# A minibinder against an ArsR family regulator

The target is a DNA-binding transcriptional regulator of the ArsR family, from Alphaproteobacteria.

Target sequence: MTSPDPEAGDQQREAVALEALSALGQSTRLRIFRHLVTMAPEPQPAGGIADALGCLQNTLSTHLAILARAGLITGARDGRSILYAANFDGMRSLVNYLLEDCCAGRPEVCAPVFQQLEKGCGCAPAAPAARI

Starting minibinder sequence: SRLSFAELFEKFKDRGGPAAEVIYALSEMLEAIEEALENAEDEDREFYEELIRDLRRVLEAFKEYLAANS

Predicted starting complex, target first:
Amino acid sequence: MTSPDPEAGDQQREAVALEALSALGQSTRLRIFRHLVTMAPEPQPAGGIADALGCLQNTLSTHLAILARAGLITGARDGRSILYAANFDGMRSLVNYLLEDCCAGRPEVCAPVFQQLEKGCGCAPAAPAARI
Amino acid sequence: SRLSFAELFEKFKDRGGPAAEVIYALSEMLEAIEEALENAEDEDREFYEELIRDLRRVLEAFKEYLAANS
Repeated sequence: MTSPDPEAGDQQREAVALEALSALGQSTRLRIFRHLVTMAPEPQPAGGIADALGCLQNTLSTHLAILARAGLITGARDGRSILYAANFDGMRSLVNYLLEDCCAGRPEVCAPVFQQLEKGCGCAPAAPAARI
Repeated sequence: SRLSFAELFEKFKDRGGPAAEVIYALSEMLEAIEEALENAEDEDREFYEELIRDLRRVLEAFKEYLAANS
């Protein structure tokens, strides 16, 4: 149980990627997500998001939950409120997953770019942290 | 056994998302990150630049996949 199963890990990465793409496939969720990305690293309460989008706060709770479950945003308590922020580690995971498949399935598309980016063999840069 | 990008896209498409919506969502993500980079602290700039570069590569591959299969 404690050792990761490679097939289970791939199935989980696939499920996360599909969920992330599905979460962004709705106009309100895409607007929420874009707003939180541009406000980074400053986290936002639901009321602030609603004000920025010009919509009612009670329409956002389901959308925020879907985005959080998909790993595209995080929510954290600050007193009685929940503050939301873009999850750049989640975005990087999605992009890396898609890029790995792109190169594995279509190396002629990606190979010249990777050859030019060989310096990326070192440590990945740290994702911006939310200021909560 | 990892799904290819084409197989992942076909699974997403079956959930009601056409290819154009995926490209649109990823393009909106790219634009948002580019905007965040404009105001980024120096310590975060390399992360944003790397993510932008990788996302552009994904978008290029996705568009080429669609062109080859249209």

All structures and binding effects described here are computed predictions, and none has been measured.

## The surface around target F88 and P125

The first design combines K11A, I33L and Y48L, and ranks about level with the start. In binder helix 1, alanine 11 gives up a salt bridge to target E14 but still touches L18. In helix 2, residue 33 trades target M91 for F88, while in helix 3 leucine 48 keeps F88 and lets go of P128. These positions appear to tolerate some rearrangement, and the starting sequence stays in place.

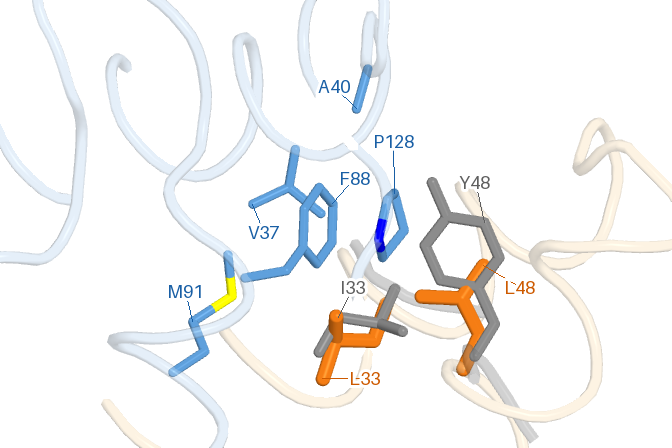
Binder mutations I33L and Y48L near target F88, M91 and P128, with old side chains in gray, new ones in orange and target residues in blue. In every panel, a dashed line is a polar contact in that particular model; a bond that most other predictions lack is treated as absent in the text.

With E46Y and R53F, both in helix 3, the design ranks lower than the start. Tyrosine 46 lies against target P125 just as the glutamate did, and residue 53 has no lasting partner in either form. Binder S1 also loses a backbone hydrogen bond to target D10. Two charged residues have become aromatic without finding more surface to cover, which may be the cost.

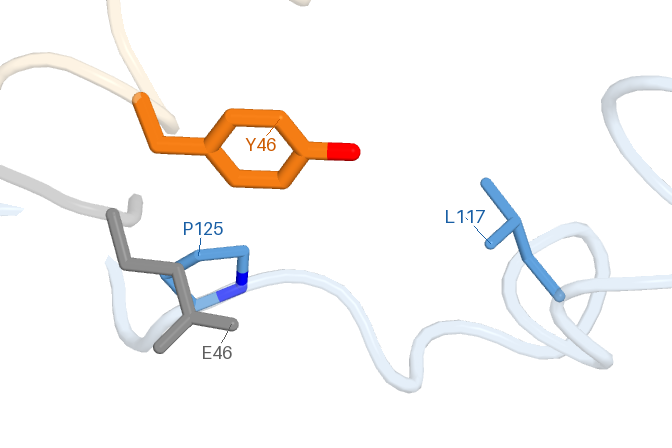
Binder mutation E46Y with target L117 and P125.

## The binder's N-terminus and helix 3

R2Q together with E50T also ranks lower. In the binder's opening loop, R2 forms a salt bridge with target E100 and touches D101, but sits near the like charge of R13. Glutamine removes both the repulsion and the salt bridge, leaving simple contact with E100. In helix 3, the shorter threonine 50 no longer reaches target P125. Either loss could be responsible.

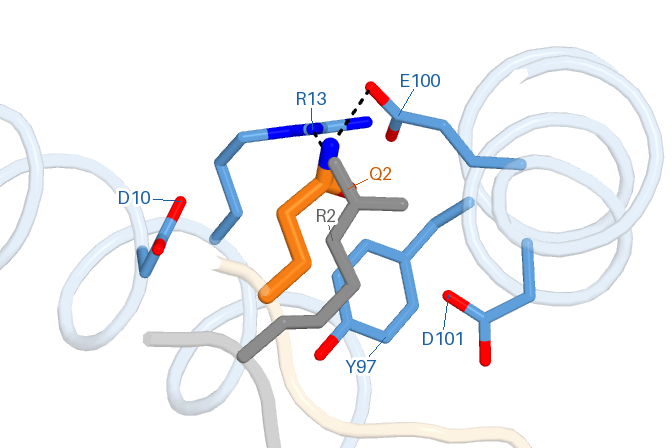
Binder mutation R2Q among target D10, R13, E100 and D101.

Pairing F5A with D54L sends the design far down the ranking, and the complex can no longer be modelled reliably. In the starting design, F5 of helix 1 rests against target L98, D101 and C102, and D54 of helix 3 meets L99. Since leucine is a reasonable neighbor for another leucine, removal of the phenyl ring is the likelier cause, though the mutations are not tested apart.

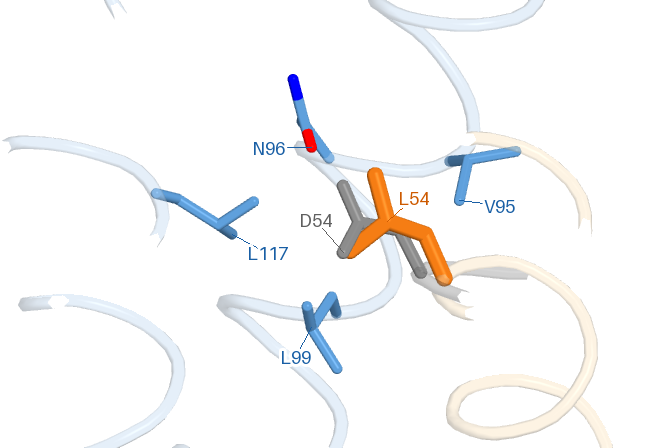
Binder mutation D54L near target V95, N96 and L99.

The design carrying E35D, A36V and L51N ranks far lower too, and its placement on the target is uncertain. In the start, E35 of helix 2 pairs with target R34 and touches T38, while A36 only grazes V37. L51 of helix 3 nestles against target M91, R92 and V95. A polar amide in that largely hydrophobic spot would shed water with little in return, making L51N a plausible culprit.

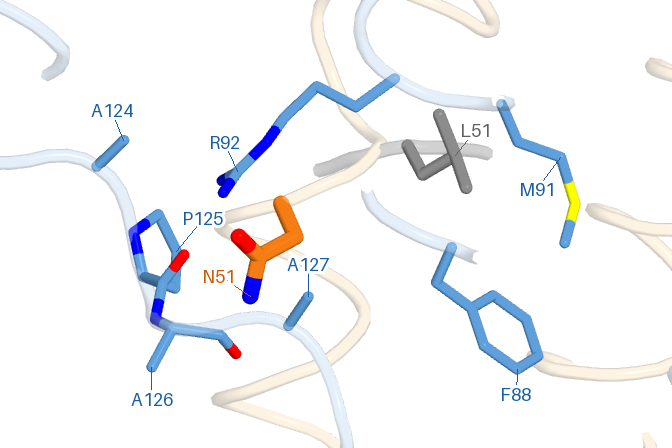
Binder mutation L51N, overlaid on the earlier design's pose, near target F88, M91 and R92.

## Helix 2 and the patch around target V113

Y24F, A32T and R57F give a design that ranks lower than the start. In helix 2, residue 24 keeps target L30, and threonine 32 adds F33 to its neighbors R34 and V37. In helix 3, where arginine met only target V113, phenylalanine 57 also covers L99, C102, V109 and C110. Yet binder M29 leaves target M91 and binder E35 leaves T38. The bulkier threonine may be unseating helix 2; a wider footprint does not ensure a better fit.

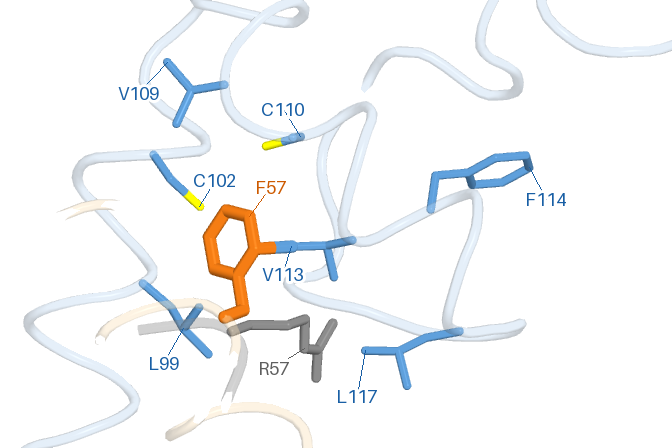
Binder mutation R57F with target L99, C102, V109, C110 and V113.

A far lower rank follows from A25L and E64K. Alanine 25 of helix 2 sits against target L24, and leucine extends to G25 as well. Near the end of helix 3, lysine 64 loses the glutamate's contact with target V109. Helices often approach closely at a glycine, so the leucine may be too large for the gap, although the charge reversal could also contribute.

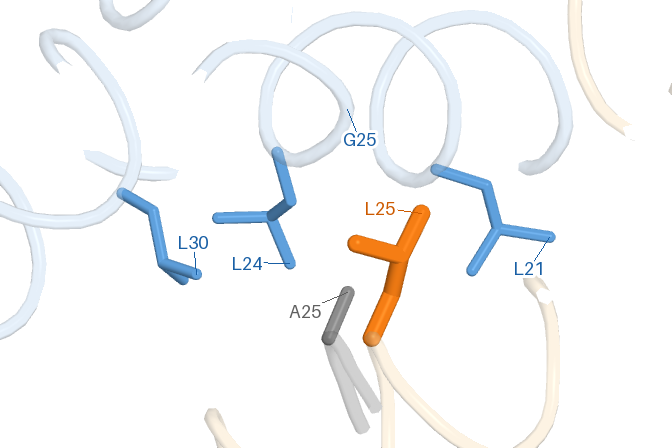
Binder mutation A25L facing target L21, L24, G25 and L30.

## The charged residues near target E100 and R34

R2H with F12Y ranks higher than the start. Histidine 2 replaces the arginine's mix of attraction and repulsion with hydrogen bonds to both target R13 and E100. A mostly neutral ring that can donate and accept hydrogen bonds seems suited to lying between opposite charges. In helix 1, tyrosine 12 keeps target L21 but loses S22 in this model, and binder S1 drops its bond to target D10. Neither mutation can be credited alone, and both are carried forward in what is now the best design so far.

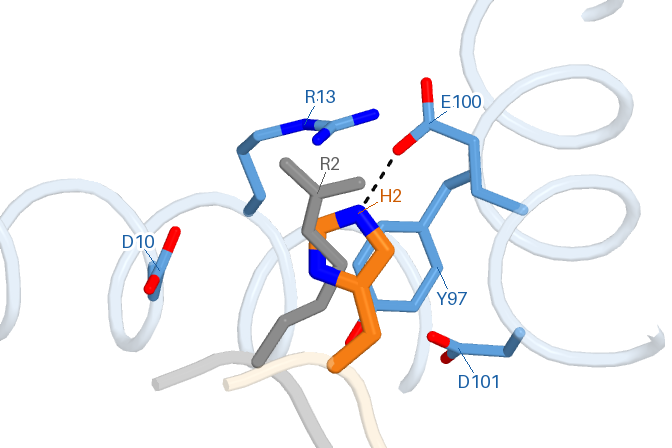
Binder mutation R2H among target D10, R13, E100 and D101.

Adding E35Q and D44W yields a design that ranks far lower than the best design so far. Residue 35 touches target T38 before and after, but glutamine lacks a charge to complement nearby R34. At the start of helix 3, D44 lies against target P128, whereas tryptophan merely brushes F88. Aspartate often stabilizes the beginning of a helix, so the binder's own fold may suffer. The contact changes alone are modest for so large a drop.

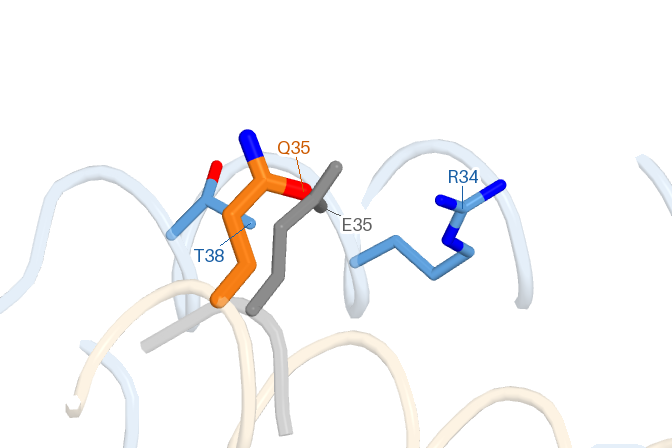
Binder mutation E35Q beside target R34 and T38.

## Binder position 57 and the face of helix 2

I33L and Y48L return, now with R57I, and the design ranks about even with the best design so far. As before, leucine 33 moves from target M91 to F88, and leucine 48 holds F88 without P128. Isoleucine 57 keeps target V113 and adds L99 and L117. The hydrophobic match looks sensible but brings no net gain in this combination, which is not kept.

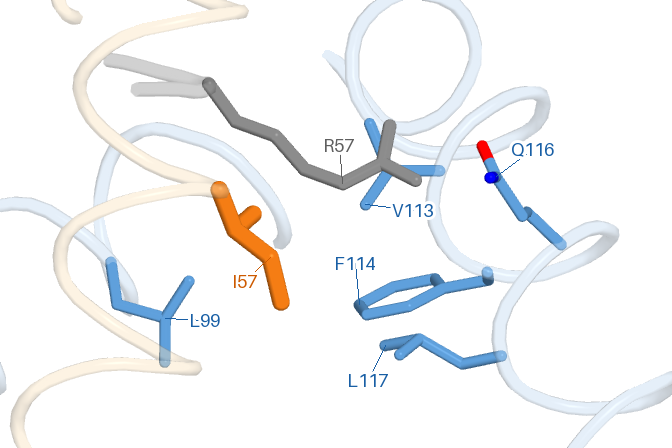
Binder mutation R57I with target L99, V113 and L117.

When R57I comes instead with V22I and A25S, the design ranks higher. Isoleucine 57 lies across target L99 and V113, and isoleucine 22 of helix 2 keeps the valine's contact with target L21. Serine 25 stays against target L24 and gains a hydrogen bond to its backbone, while adding little bulk. These modest refinements appear to outweigh the loss of binder L26's contact with target L98 and binder E28's backbone hydrogen bond with target R34. All three join R2H and F12Y in the best design so far.

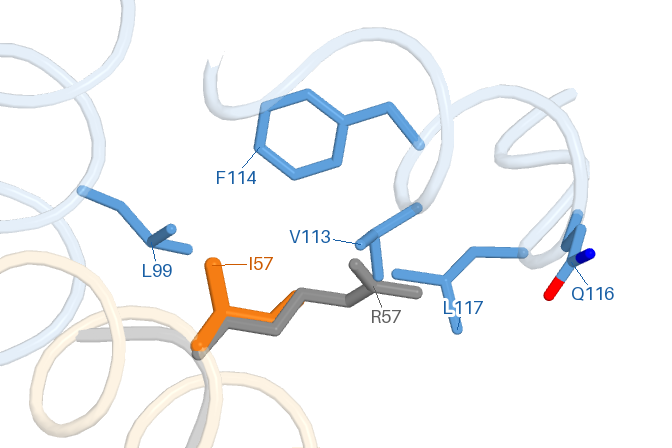
Binder mutation R57I near target L99, V113 and F114.

The combination R15A, I22F and E28D ranks far lower. In helix 1, R15 lies along target L18, whereas alanine only skims S22. Phenylalanine 22 still meets target L21, and aspartate 28 retains both the L30 contact and the R34 salt bridge. Binder M29, however, loses target M91. A larger ring and a shorter acid might shift helix 2, but the contacts do not single out a cause.

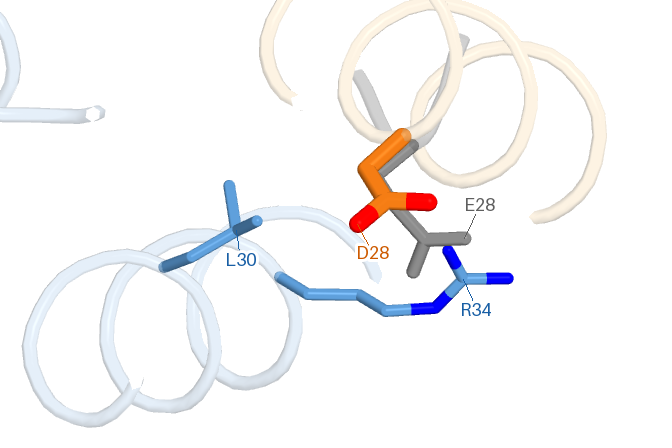
Binder mutation E28D with target L30 and R34.

## The hydrophobic stretch from target F88 to V95

H2E, D44E and L55W drop the design far lower, leaving no dependable model of the complex. In the best design so far, H2 makes only light contact with target D10, R13, E100 and D101, a mostly acidic group that could repel glutamate. D44 meets target P128, and L55 of helix 3 meets V95. Tryptophan may overfill the space at V95, so both charge and size are suspects.

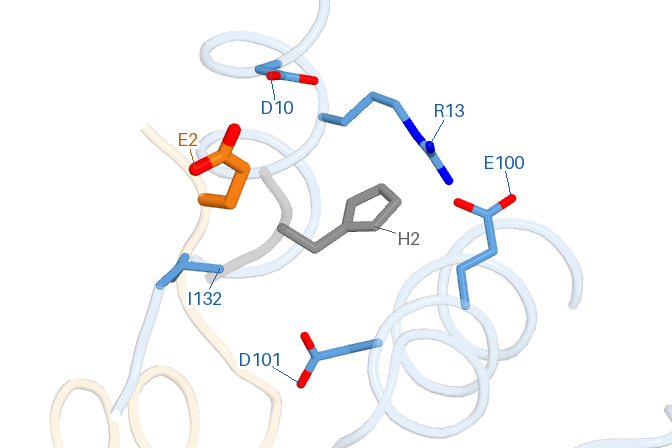
Binder mutation H2E among target D10, R13, E100 and D101.

With S4G, F47L and L55F, the rank is lower. Glycine 4, in the opening loop, gains only a faint touch of target D101. F47 of helix 3 spans target F88, R92 and the loop from P125 to P128, but leucine retains F88 alone. Phenylalanine 55 still meets target V95, while neighboring binder L51 loses M91 and V95. The design has probably lost a broad aromatic platform and crowded the core beside it.

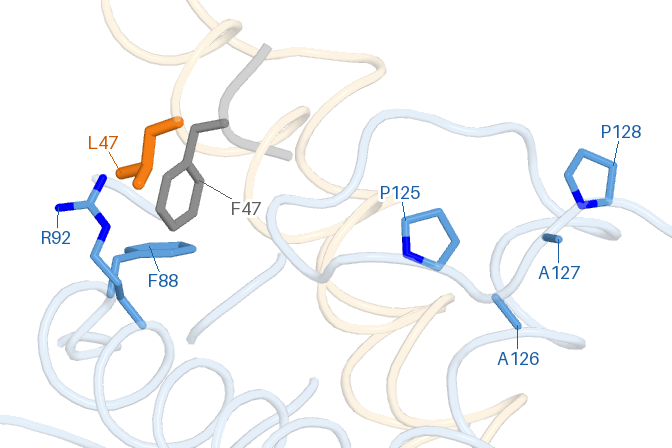
Binder mutation F47L with target F88, R92 and the loop from P125 to P128.

A design with K11V, I33Y and L51Q ranks far lower, and the prediction settles on no trustworthy arrangement. Valine cannot form K11's salt bridge to target E14, though the earlier design with alanine here held its rank. More telling may be that binder I33 and L51 both contact target M91. Replacing them with a bulky tyrosine and a polar glutamine likely disrupts this hydrophobic cluster, echoing the design with L51N.

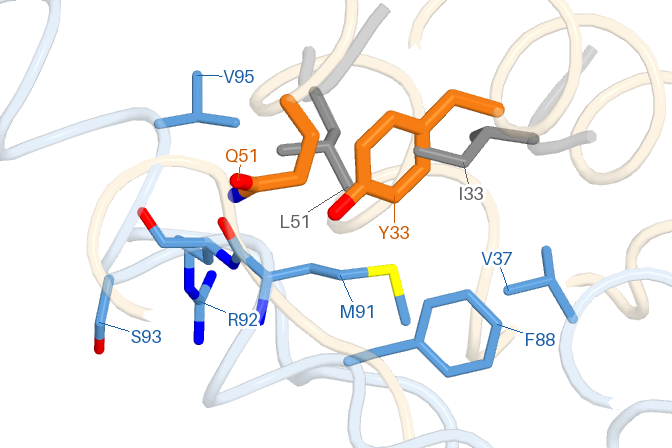
Binder mutations L51Q and I33Y, overlaid on the earlier design's pose, near target F88, M91, R92 and V95.

## The contacts at target L24 and L98

S25A and I33L leave the rank essentially unchanged. Alanine 25 gives up the hydrogen bond to target L24 but touches both L24 and L30. Leucine 33 exchanges target M91 for V37 and F88, and binder L26 regains target L98. Small size may therefore matter more at position 25 than the hydroxyl does. The best design so far keeps S25 and I33.

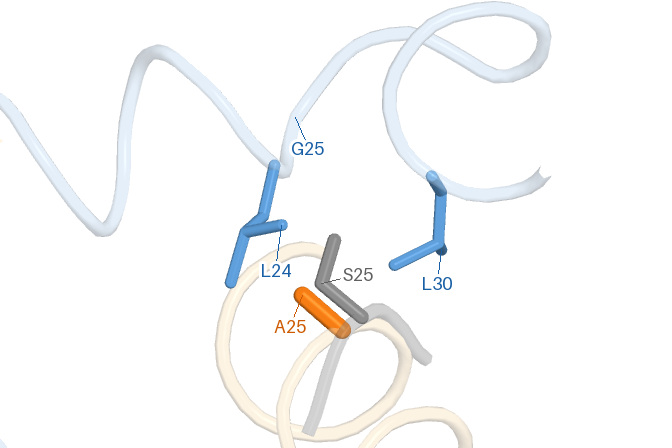
Binder mutation S25A facing target L24, G25 and L30.

The design with S1G, F5H and V58Y ranks far lower. Glycine 1 loses a marginal contact with target D10. Residue 5 goes from touching target D101 and C102 to L98 and D101, and tyrosine 58 of helix 3 meets target L98 and L99 as valine did. The binder as a whole shifts, however: its K11 and R15 leave target L18, and the salt bridge to E14 breaks. A large tyrosine beside a more polar residue 5 may pry helix 1 away.

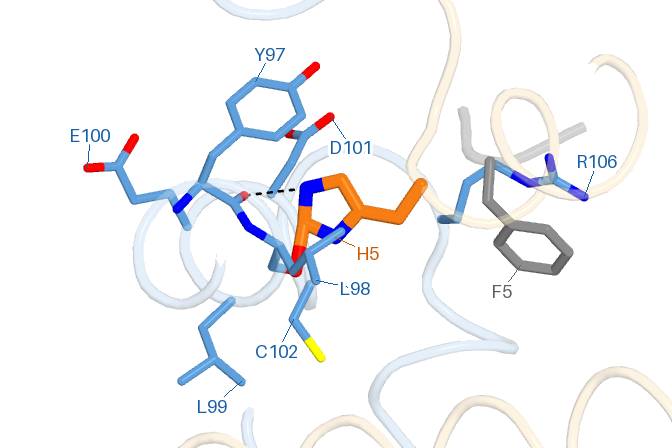
Binder mutation F5H near target L98, D101 and C102.

I57F combined with V58G ranks far lower, with no reliable placement of the binder. Beforehand, these helix 3 neighbors together cover target L98, L99 and V113. Phenylalanine 57 was compatible with a modelled complex earlier, which casts more suspicion on glycine. It removes the side chain facing target L98 and L99 and tends to weaken a helix.

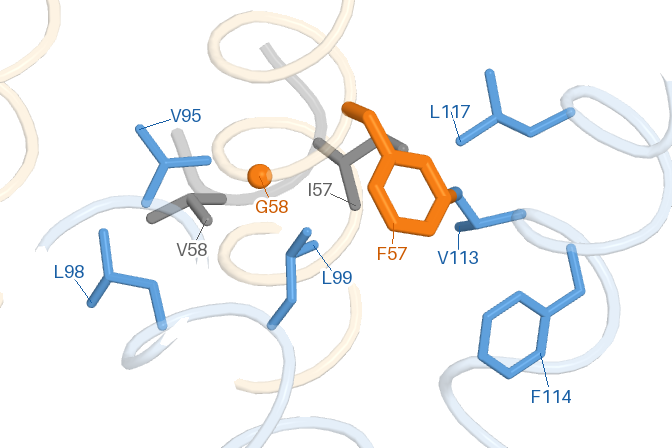
Binder mutations I57F and V58G near target L98, L99 and V113.

## What the target asks of a binder

The best design overall carries R2H, F12Y, V22I, A25S and R57I. It ranks far higher than the start, and its interface is predicted with confidence.

Final sequence: SHLSFAELFEKYKDRGGPAAEIIYSLSEMLEAIEEALENAEDEDREFYEELIRDLRIVLEAFKEYLAANS

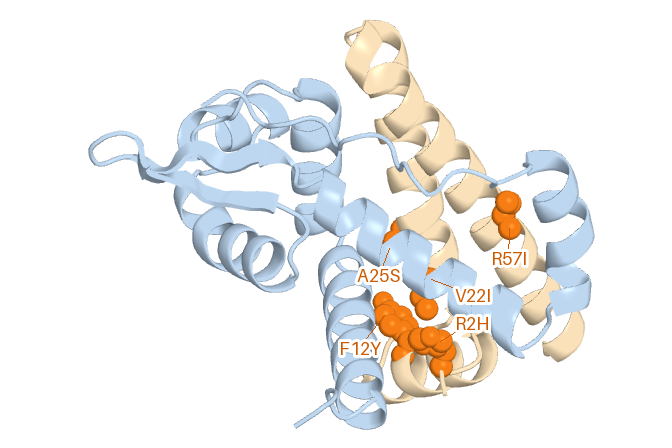
The whole final complex, with the target in pale blue, the binder in pale orange and side chains that differ from the start as orange spheres.

The predictions favor a hydrophobic center with closely matched side-chain sizes, although every inference here comes from mutations made in groups. Binder L51, L55 and V58 supply medium aliphatic groups to target M91, V95, L98 and L99. Position 33 accepts isoleucine or leucine, and isoleucine suits positions 22 and 57, facing target L21 and V113 respectively. Phenylalanine is favored at binder position 5, by target D101 and C102, and at 47, between target F88 and the P125 loop. Position 25, against target L24, appears to need something small, such as serine or alanine.

Around the rim, the favored design keeps binder E28, E31 and E35 beside target R34, and places histidine at position 2 near target R13 and E100. The predictions argue against polar residues at binder position 51, large rings at 55 or 58, stripping the side chain from 5 or 58, and an acid at 2. They also give no reason to add aromatic residues where these find no new target surface.